# Reading an interface swap by swap: a minibinder for an ester cyclase

The target is an ester cyclase from a Chloroflexota bacterium, possibly one domain of a larger protein, and the design is a 66-residue minibinder.

Target sequence: MGTPREVFDRGHDLFNRHDVDGLMDLYADNAELKGPGGMTFKGKDAIAQFARGWIQGFPDCLTTSTNVIEAGSTIVEEGVFTGTHTGVFPTPMGDIPPTGKRVEGEYVDVYDIRDGKVVSDRLTFDRMQLMEQLGLVPQPAGAA

Starting binder sequence: GERKIVKVIVFPLPEVGVSLVHITYDDGTEVLRFVAEADVLKKYPKEHVEYSDDPELFLYYLFKFF

Computed backbone of the complex, before any changes:
């Protein structure tokens, strides 16, 4: 049974290897991931689909931790997601065809890790920053 | 359901080949989606499609549904 920090570190490595099956072995069967705008993914299958969506859209994606705070069963990560939008990116607002744009997005991820498993995963990032970096927000002047 | 599309407003983003699409259904439901530019007329009834280049309306819908 790994400590919360050990589970987090392994999960970070597995995500960056794009090993979603291995990553899901670190999640409890009833784990829940919450994302921006009220997105909720319950259970390993839904969480795996979420992770696979990012990897599909950004096949070169990596996360880089800039700070990690340990507080009992809770791990708070501050990090940066980098990637190039070269695949179809599934989102609640539709499948976005590749734009070719590079993204560099700051995020905060809060994990509750109990008995060596992630029980709760709350991800926060600026969706407008992402849309702007993808070229999906028009410029007010001359956009007409 | 059997709701029917009554209005589709398309906001092209030609630099990236994507459109933001606002769909109104006959039951008053509204949906906002990004769609590949090439797929717009394949997916939506041509007779209901209206193109817009109004950035304020684009941002209004984006913030309303975001």
């Amino acid at each position: 049974m790994g400590t919360p920090r050990e589970v987090f570190d392994r999960g970070h490595d597995l995500f960056n290897r794009h090993d979603v099956d291995g990553l899901m072995d670190l999640y409890a069967d009833n784990a829940e991931l919450k994302g921006p705008g009220g997105m909720t993914f319950k259970g390993k299958d839904a969480i795996a689909q979420f992770a696979r969506g990012w990897i599909q859209g950004f096949p070169d994606c990596l996360t880089t931790s800039t700070n990690v705070i340990e507080a009992g069963s809770t791990i708070v990560e501050e990090g940066v997601f980098t990637g190039t939008h070269t695949g179809v990116f599934p989102t609640p607002m539709g499948d976005i065809p590749p734009t070719g744009k590079r993204v560099e997005g700051e995020y905060v991820d809060v994990y509750d890790i109990r008995d060596g498993k992630v029980v709760s995963d709350r991800l926060t990032f600026d969706r407008m920053q992402l849309m702007e970096q993808l070229g999906l927000v028009p410029q007010p002047a001359g956009a007409a | 359901g059997e709701r029917k599309i009554v209005k589709v407003i398309v906001f092209p983003l030609p630099e990236v080949g994507v459109s933001l699409v606002h769909i109104t259904y006959d039951d008053g439901t509204e949906v906002l989606r990004f769609v590949a530019e090439a797929d717009v007329l394949k997916k939506y009834p041509k007779e209901h499609v209206e193109y817009s280049d109004d950035p304020e309306l684009f941002l209004y819908y984006l913030f309303k549904f975001f």

The site is largely hydrophobic and has two parts. One is a target loop running from Met93 through Ile96, Pro97 and Thr99 toward Lys101 on a strand. The other is a helix bearing Arg127, Met128 and Met131, with a trailing loop that includes Gly135, Leu136 and Pro138. The binder meets them with three strands, its second helix and nearby loops.

Every structure and binding outcome here is a computer prediction, not a measurement. Each step makes one swap in the best design so far, called the parent, and is compared with it.

## Step 1: F34L

Binder Phe34, on the third strand, rests against target Met93, Ile96, Met131 and Leu136, and its backbone hydrogen-bonds to that of Met93. With F34L, the binder is predicted to bind less readily, so Phe34 stays.

Leucine keeps the backbone bond and most neighbors but loses Leu136. It is probably too short to span the space the ring covers.

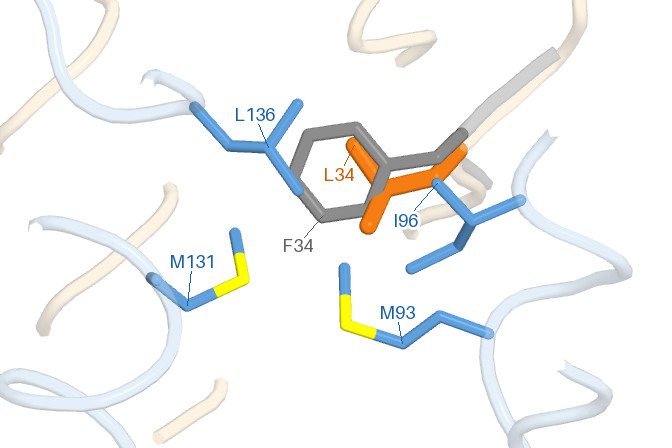
F34L beside target Met93, Ile96, Met131 and Leu136, with the old side chain gray, the new one orange and target residues blue. Each close-up shows one of several predicted models, with close polar atoms joined by dashes; the description keeps to bonds found in a majority of the models.

## Step 2: F34Q

F34Q puts a polar amide where the binder's Phe34 ring bridges target Met93 and Ile96 on one side and Met131 and Leu136 on the other. The predicted binding call is a large loss, and the swap is dropped.

The model no longer settles on a reliable placement for the binder. An amide needs hydrogen-bond partners, which these greasy side chains are unlikely to supply.

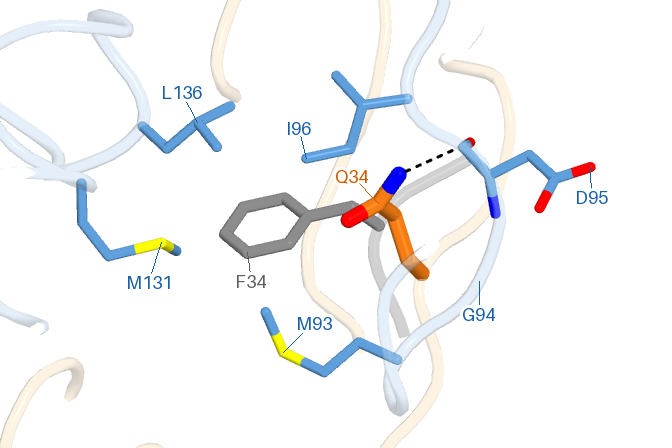
F34Q with target Met93, Gly94, Asp95, Ile96, Met131 and Leu136.

## Step 3: F63Y

Binder Phe63, in the second helix, leans on target Met128. The model's guess is that F63Y leaves binding about unchanged, so the parent stands.

Tyrosine touches the same methionine. The ring presumably does the work, with the hydroxyl tolerated but adding nothing evident.

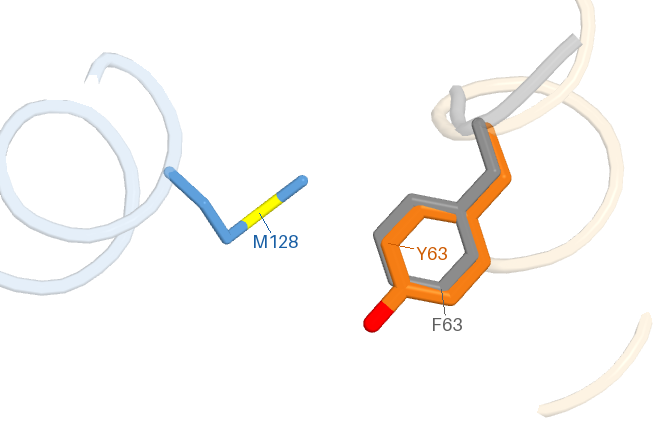
F63Y next to target Met128.

## Step 4: F58K

Binder Phe58, in the same helix, lies against target Pro138. The F58K variant's predicted affinity sinks far below the parent's, and Phe58 is retained.

Lysine finds no lasting contact with the target. Binder Pro55 also loses Pro138, and binder Phe66 no longer nestles against Arg127. Aromatic faces stack well on proline, so a flexible, charged replacement may loosen the seating of the whole helix.

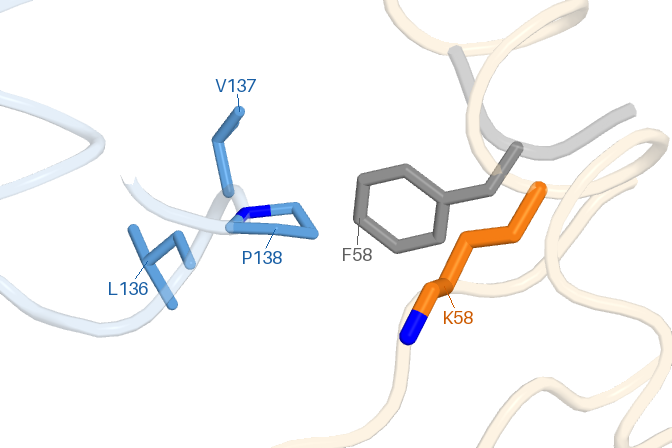
F58K near target Leu136, Val137 and Pro138.

## Step 5: F66M

Phe66, the binder's last residue, touches target Met93, Arg127, Met128 and Met131, and its backbone hydrogen-bonds to Arg127. With F66M, the binder is predicted to bind more readily, and this variant becomes the parent.

Met66 itself touches only Arg127, without the hydrogen bond, while binder Leu62 gains target Met131. A flexible side chain may let the helix settle more comfortably, though the contacts alone do not explain the gain.

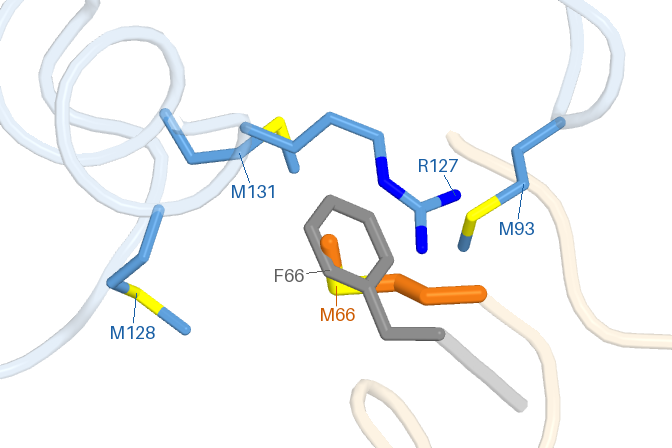
F66M among target Met93, Arg127, Met128 and Met131.

## Step 6: F34Y

F34Y adds a hydroxyl to the binder ring that sits among target Met93, Ile96, Met131 and Leu136. The predicted binding call is a gain, so the parent now carries Tyr34 and Met66.

Tyrosine preserves those contacts and the backbone bond to Met93, and adds a hydrogen bond to the backbone of Leu136. Binder Phe58 picks up target Val137, while binder Pro55 loses target Pro140. The likely advantage is that the ring still fills the hydrophobic space while its polar tip finds a partner.

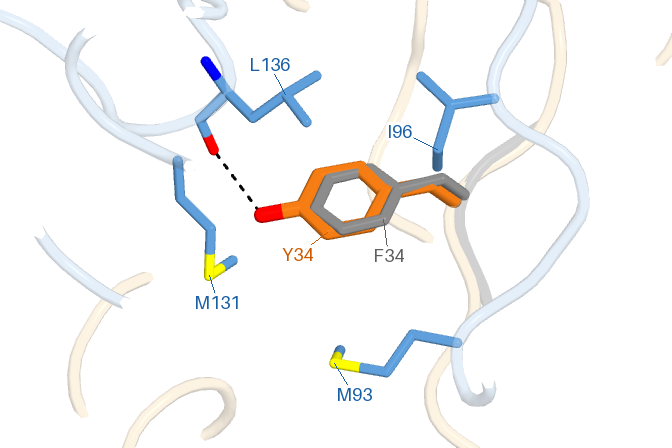
F34Y amid target Met93, Ile96, Met131 and Leu136.

## Step 7: L13F

Binder Leu13, on the first strand, touches target Leu136. The model's guess is that L13F weakens binding, and the swap is set aside.

Phenylalanine reaches Val137 and Pro138 as well as Leu136, but binder Val16 loses target Gly135. The larger ring may nudge the neighboring binder loop out of place. Touching more of the target need not mean fitting it better.

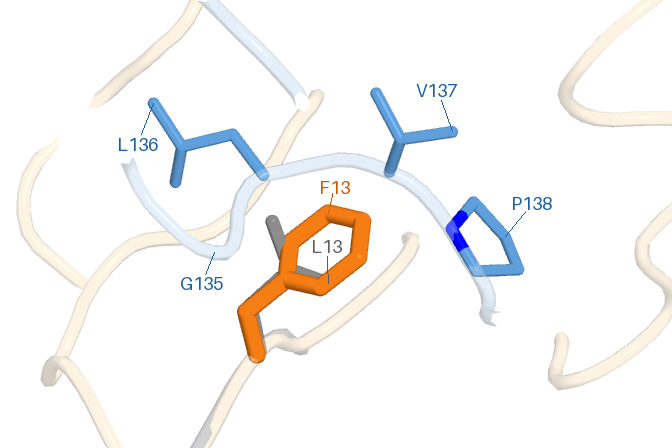
L13F alongside target Gly135, Leu136, Val137 and Pro138.

## Step 8: Y34Q

Binder Tyr34 contacts target Met93, Ile96, Met131 and Leu136, hydrogen-bonding to the backbones of Met93 and Leu136. The Y34Q variant's expected affinity falls far below the parent's, so Tyr34 remains.

As in step 2, the binder's position becomes uncertain. Glutamine can donate a hydrogen bond too, but that apparently cannot replace the ring's reach and hydrophobic surface.

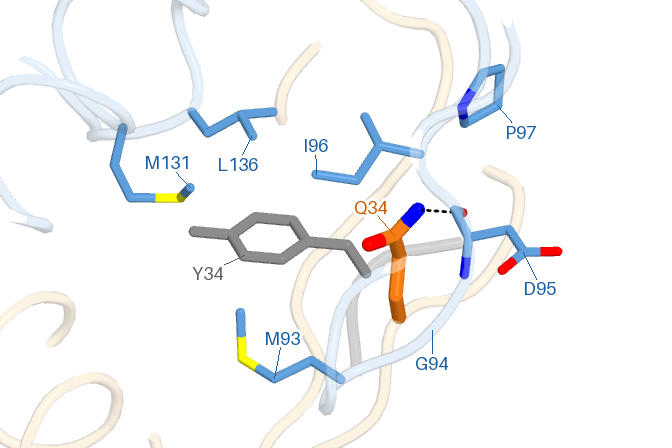
Y34Q with the target's Met93 to Pro97 stretch, Met131 and Leu136.

## Step 9: M66F

In the current parent, binder Met66 touches target Arg127, Met128 and Met131. With M66F, which restores the starting residue, the binder is predicted to bind less readily. Met66 is kept.

Phenylalanine touches the same residues and regains the backbone hydrogen bond to Arg127, so the contacts again offer no explanation. Still, the preference for methionine holds with either phenylalanine or tyrosine at binder position 34.

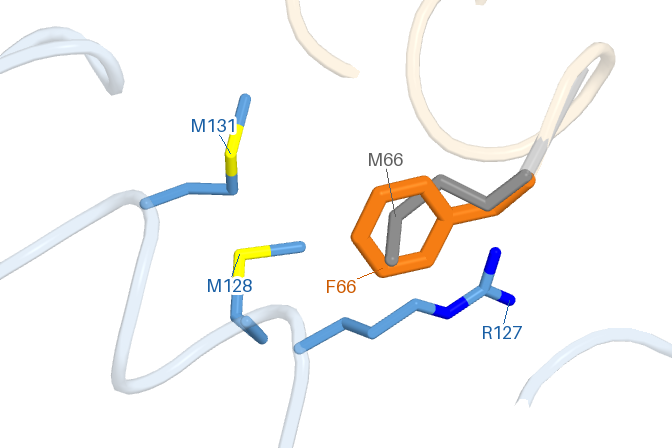
M66F against target Arg127, Met128 and Met131.

## Step 10: L20Y

Binder Leu20, on the second strand, only grazes target Met93. The predicted binding call for L20Y is a loss, leaving the parent in place.

Tyr20 makes no consistent target contact. Binder Leu59 gains target Pro138, but binder Leu32 and Tyr34 both lose Met93, backbone bond included. The bulky ring probably disturbs how the adjacent strand meets the target loop.

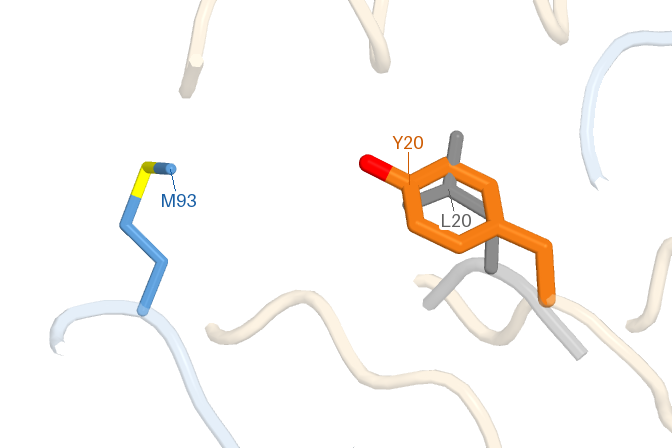
L20Y near target Met93.

## Step 11: Y34E

Y34E places a negative charge where binder Tyr34 meets target Met93, Ile96, Met131 and Leu136. The model's guess is that it weakens binding greatly, and it is not carried forward.

No dependable bound arrangement emerges. Burying a carboxylate among hydrophobic groups is costly, and charged glutamate cannot donate a hydrogen bond as the tyrosine hydroxyl can.

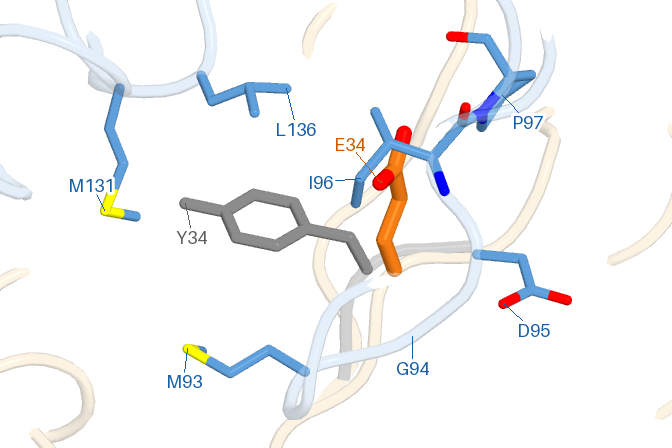
Y34E laid onto the parent's pose, with target Met93 to Pro97, Met131 and Leu136.

## Step 12: Y34L

Binder Tyr34 spans from target Met93 and Ile96 to Met131 and Leu136, and Y34L makes this side chain purely aliphatic. The variant's predicted affinity lands far below the parent's, so tyrosine stays.

Leucine holds Met93, Ile96 and Met131 but loses both the contact and the hydrogen bond with Leu136. Binder Leu62 also loses Met93. New links from binder Phe58 to Leu136 and from Met66's backbone to Arg127 do not compensate. The drop exceeds that in step 1, plausibly because both ring and hydroxyl are now sacrificed.

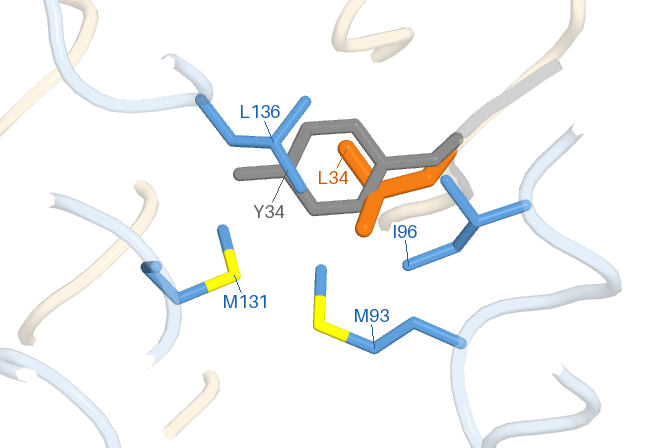
Y34L among target Met93, Ile96, Met131 and Leu136.

## Step 13: V16Y

Binder Val16, in the loop between the first two strands, touches target Thr99, Lys101 and Gly135. With V16Y, the binder is predicted to bind far less readily, and the swap is discarded.

Tyrosine keeps those neighbors, but contacts shift elsewhere. Binder Ala36 loses target Pro97, Leu62 trades Met93 for Val137, and binder Arg33 and Met66 pick up Met93. This suggests that the ring is too large and makes the binder shift to accommodate it.

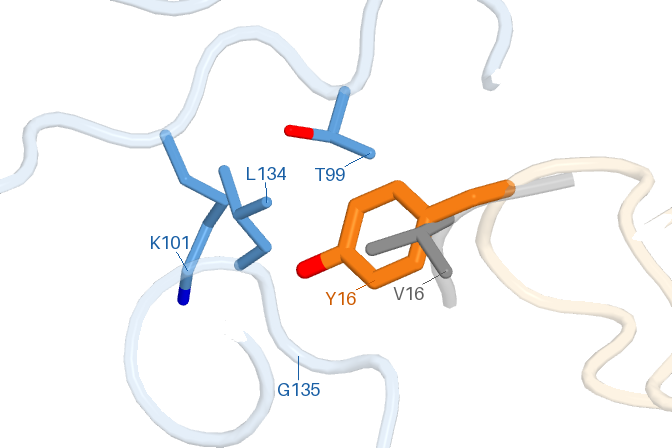
V16Y beside target Thr99, Lys101, Leu134 and Gly135.

## Step 14: A36L

Binder Ala36, on the third strand, touches target Pro97. The predicted binding call for A36L is essentially no change, so the parent keeps alanine.

Leucine still meets Pro97, although binder Val18 loses Leu136, Leu32 loses Met93, and Tyr34 loses its backbone bond to Met93. The extra hydrophobic surface may offset these losses, but the contacts do not establish that.

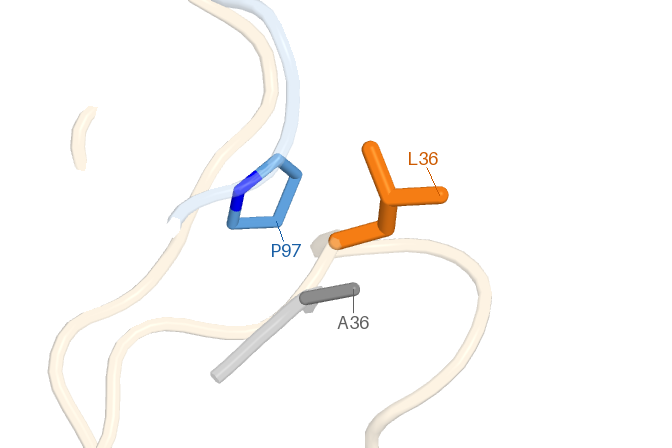
A36L next to target Pro97.

## Step 15: L32F

Binder Leu32, also on the third strand, rests on target Met93. The model's guess is that L32F weakens binding sharply, and Leu32 is retained.

Phenylalanine still touches Met93, so the contacts leave the size of the loss unexplained. A rigid ring may crowd either the target loop or the binder's own side chains.

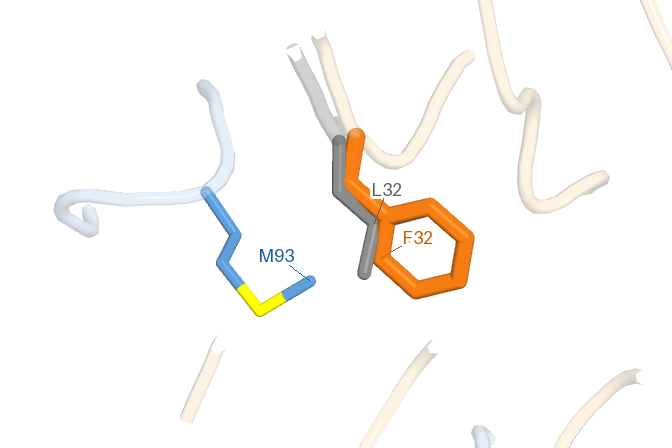
L32F against target Met93.

## Step 16: V16S

V16S puts a smaller, polar residue where binder Val16 meets target Thr99, Lys101 and Gly135. The variant's expected affinity slips below the parent's, so valine stays.

Serine keeps Thr99 and Gly135 and hydrogen-bonds to the Gly135 backbone, but loses Lys101. Binder Leu13 gains target Val137, while Val18 loses Leu136. The new bond apparently does not repay the loss of valine's snug, nonpolar fit.

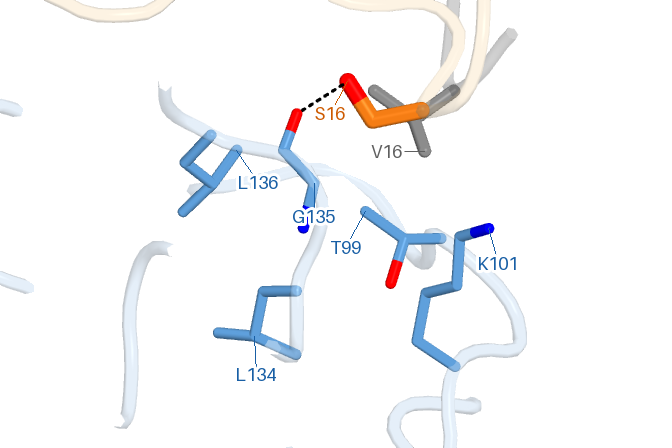
V16S with target Thr99, Lys101, Leu134, Gly135 and Leu136.

## Step 17: V16L

V16L lengthens the hydrophobic side chain that binder Val16 presents to target Thr99, Lys101 and Gly135. With this swap, the binder is predicted to bind far less readily, and the parent is unchanged.

Leucine keeps Thr99 and Gly135 but loses Lys101. Binder Val18 loses Leu136, and target Val137 passes from binder Phe58 to Leu62. Since both larger residues cost more than serine, this spot probably has a tight size limit that valine's compact, branched shape suits.

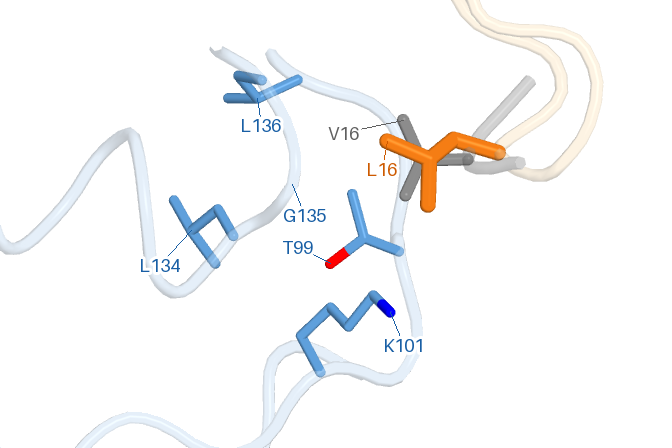
V16L with target Thr99, Lys101, Leu134, Gly135 and Leu136.

## The resulting design

The best design carries F66M and F34Y. It is predicted to bind far better than the starting design, with a confidently modelled interface.

Final binder sequence: GERKIVKVIVFPLPEVGVSLVHITYDDGTEVLRYVAEADVLKKYPKEHVEYSDDPELFLYYLFKFM

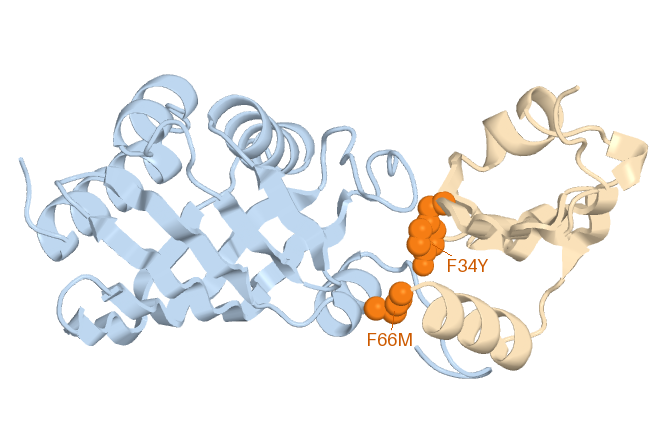
The whole final complex, with the target pale blue, the binder pale orange and the side chains that differ from the start as orange spheres.

## What this target wants from a binder

The predictions favor an aromatic anchor at binder position 34, among target Met93, Ile96, Met131 and Leu136. Tyrosine does best, probably because it also hydrogen-bonds to the Leu136 backbone. Leucine falls short, and glutamine or glutamate leaves the modelled complex uncertain.

Along the binder's second helix and tail, the predictions favor hydrophobic side chains: phenylalanine rather than lysine at 58, against target Val137 and Pro138; either phenylalanine or tyrosine at 63, against Met128; and methionine rather than phenylalanine at 66, beside Arg127, Met128 and Met131. Binder Val18, Pro55 and Leu62 also line the interface but are untested.

Around the anchor, the predictions favor modest size: valine at binder position 16, facing target Thr99, Lys101 and Gly135, and leucine at 13, 20 and 32. Position 36 accepts alanine or leucine. They argue against aromatic rings at 13, 16, 20 and 32, against charge at 34 or 58, and against giving up a good hydrophobic fit for the sake of a hydrogen bond.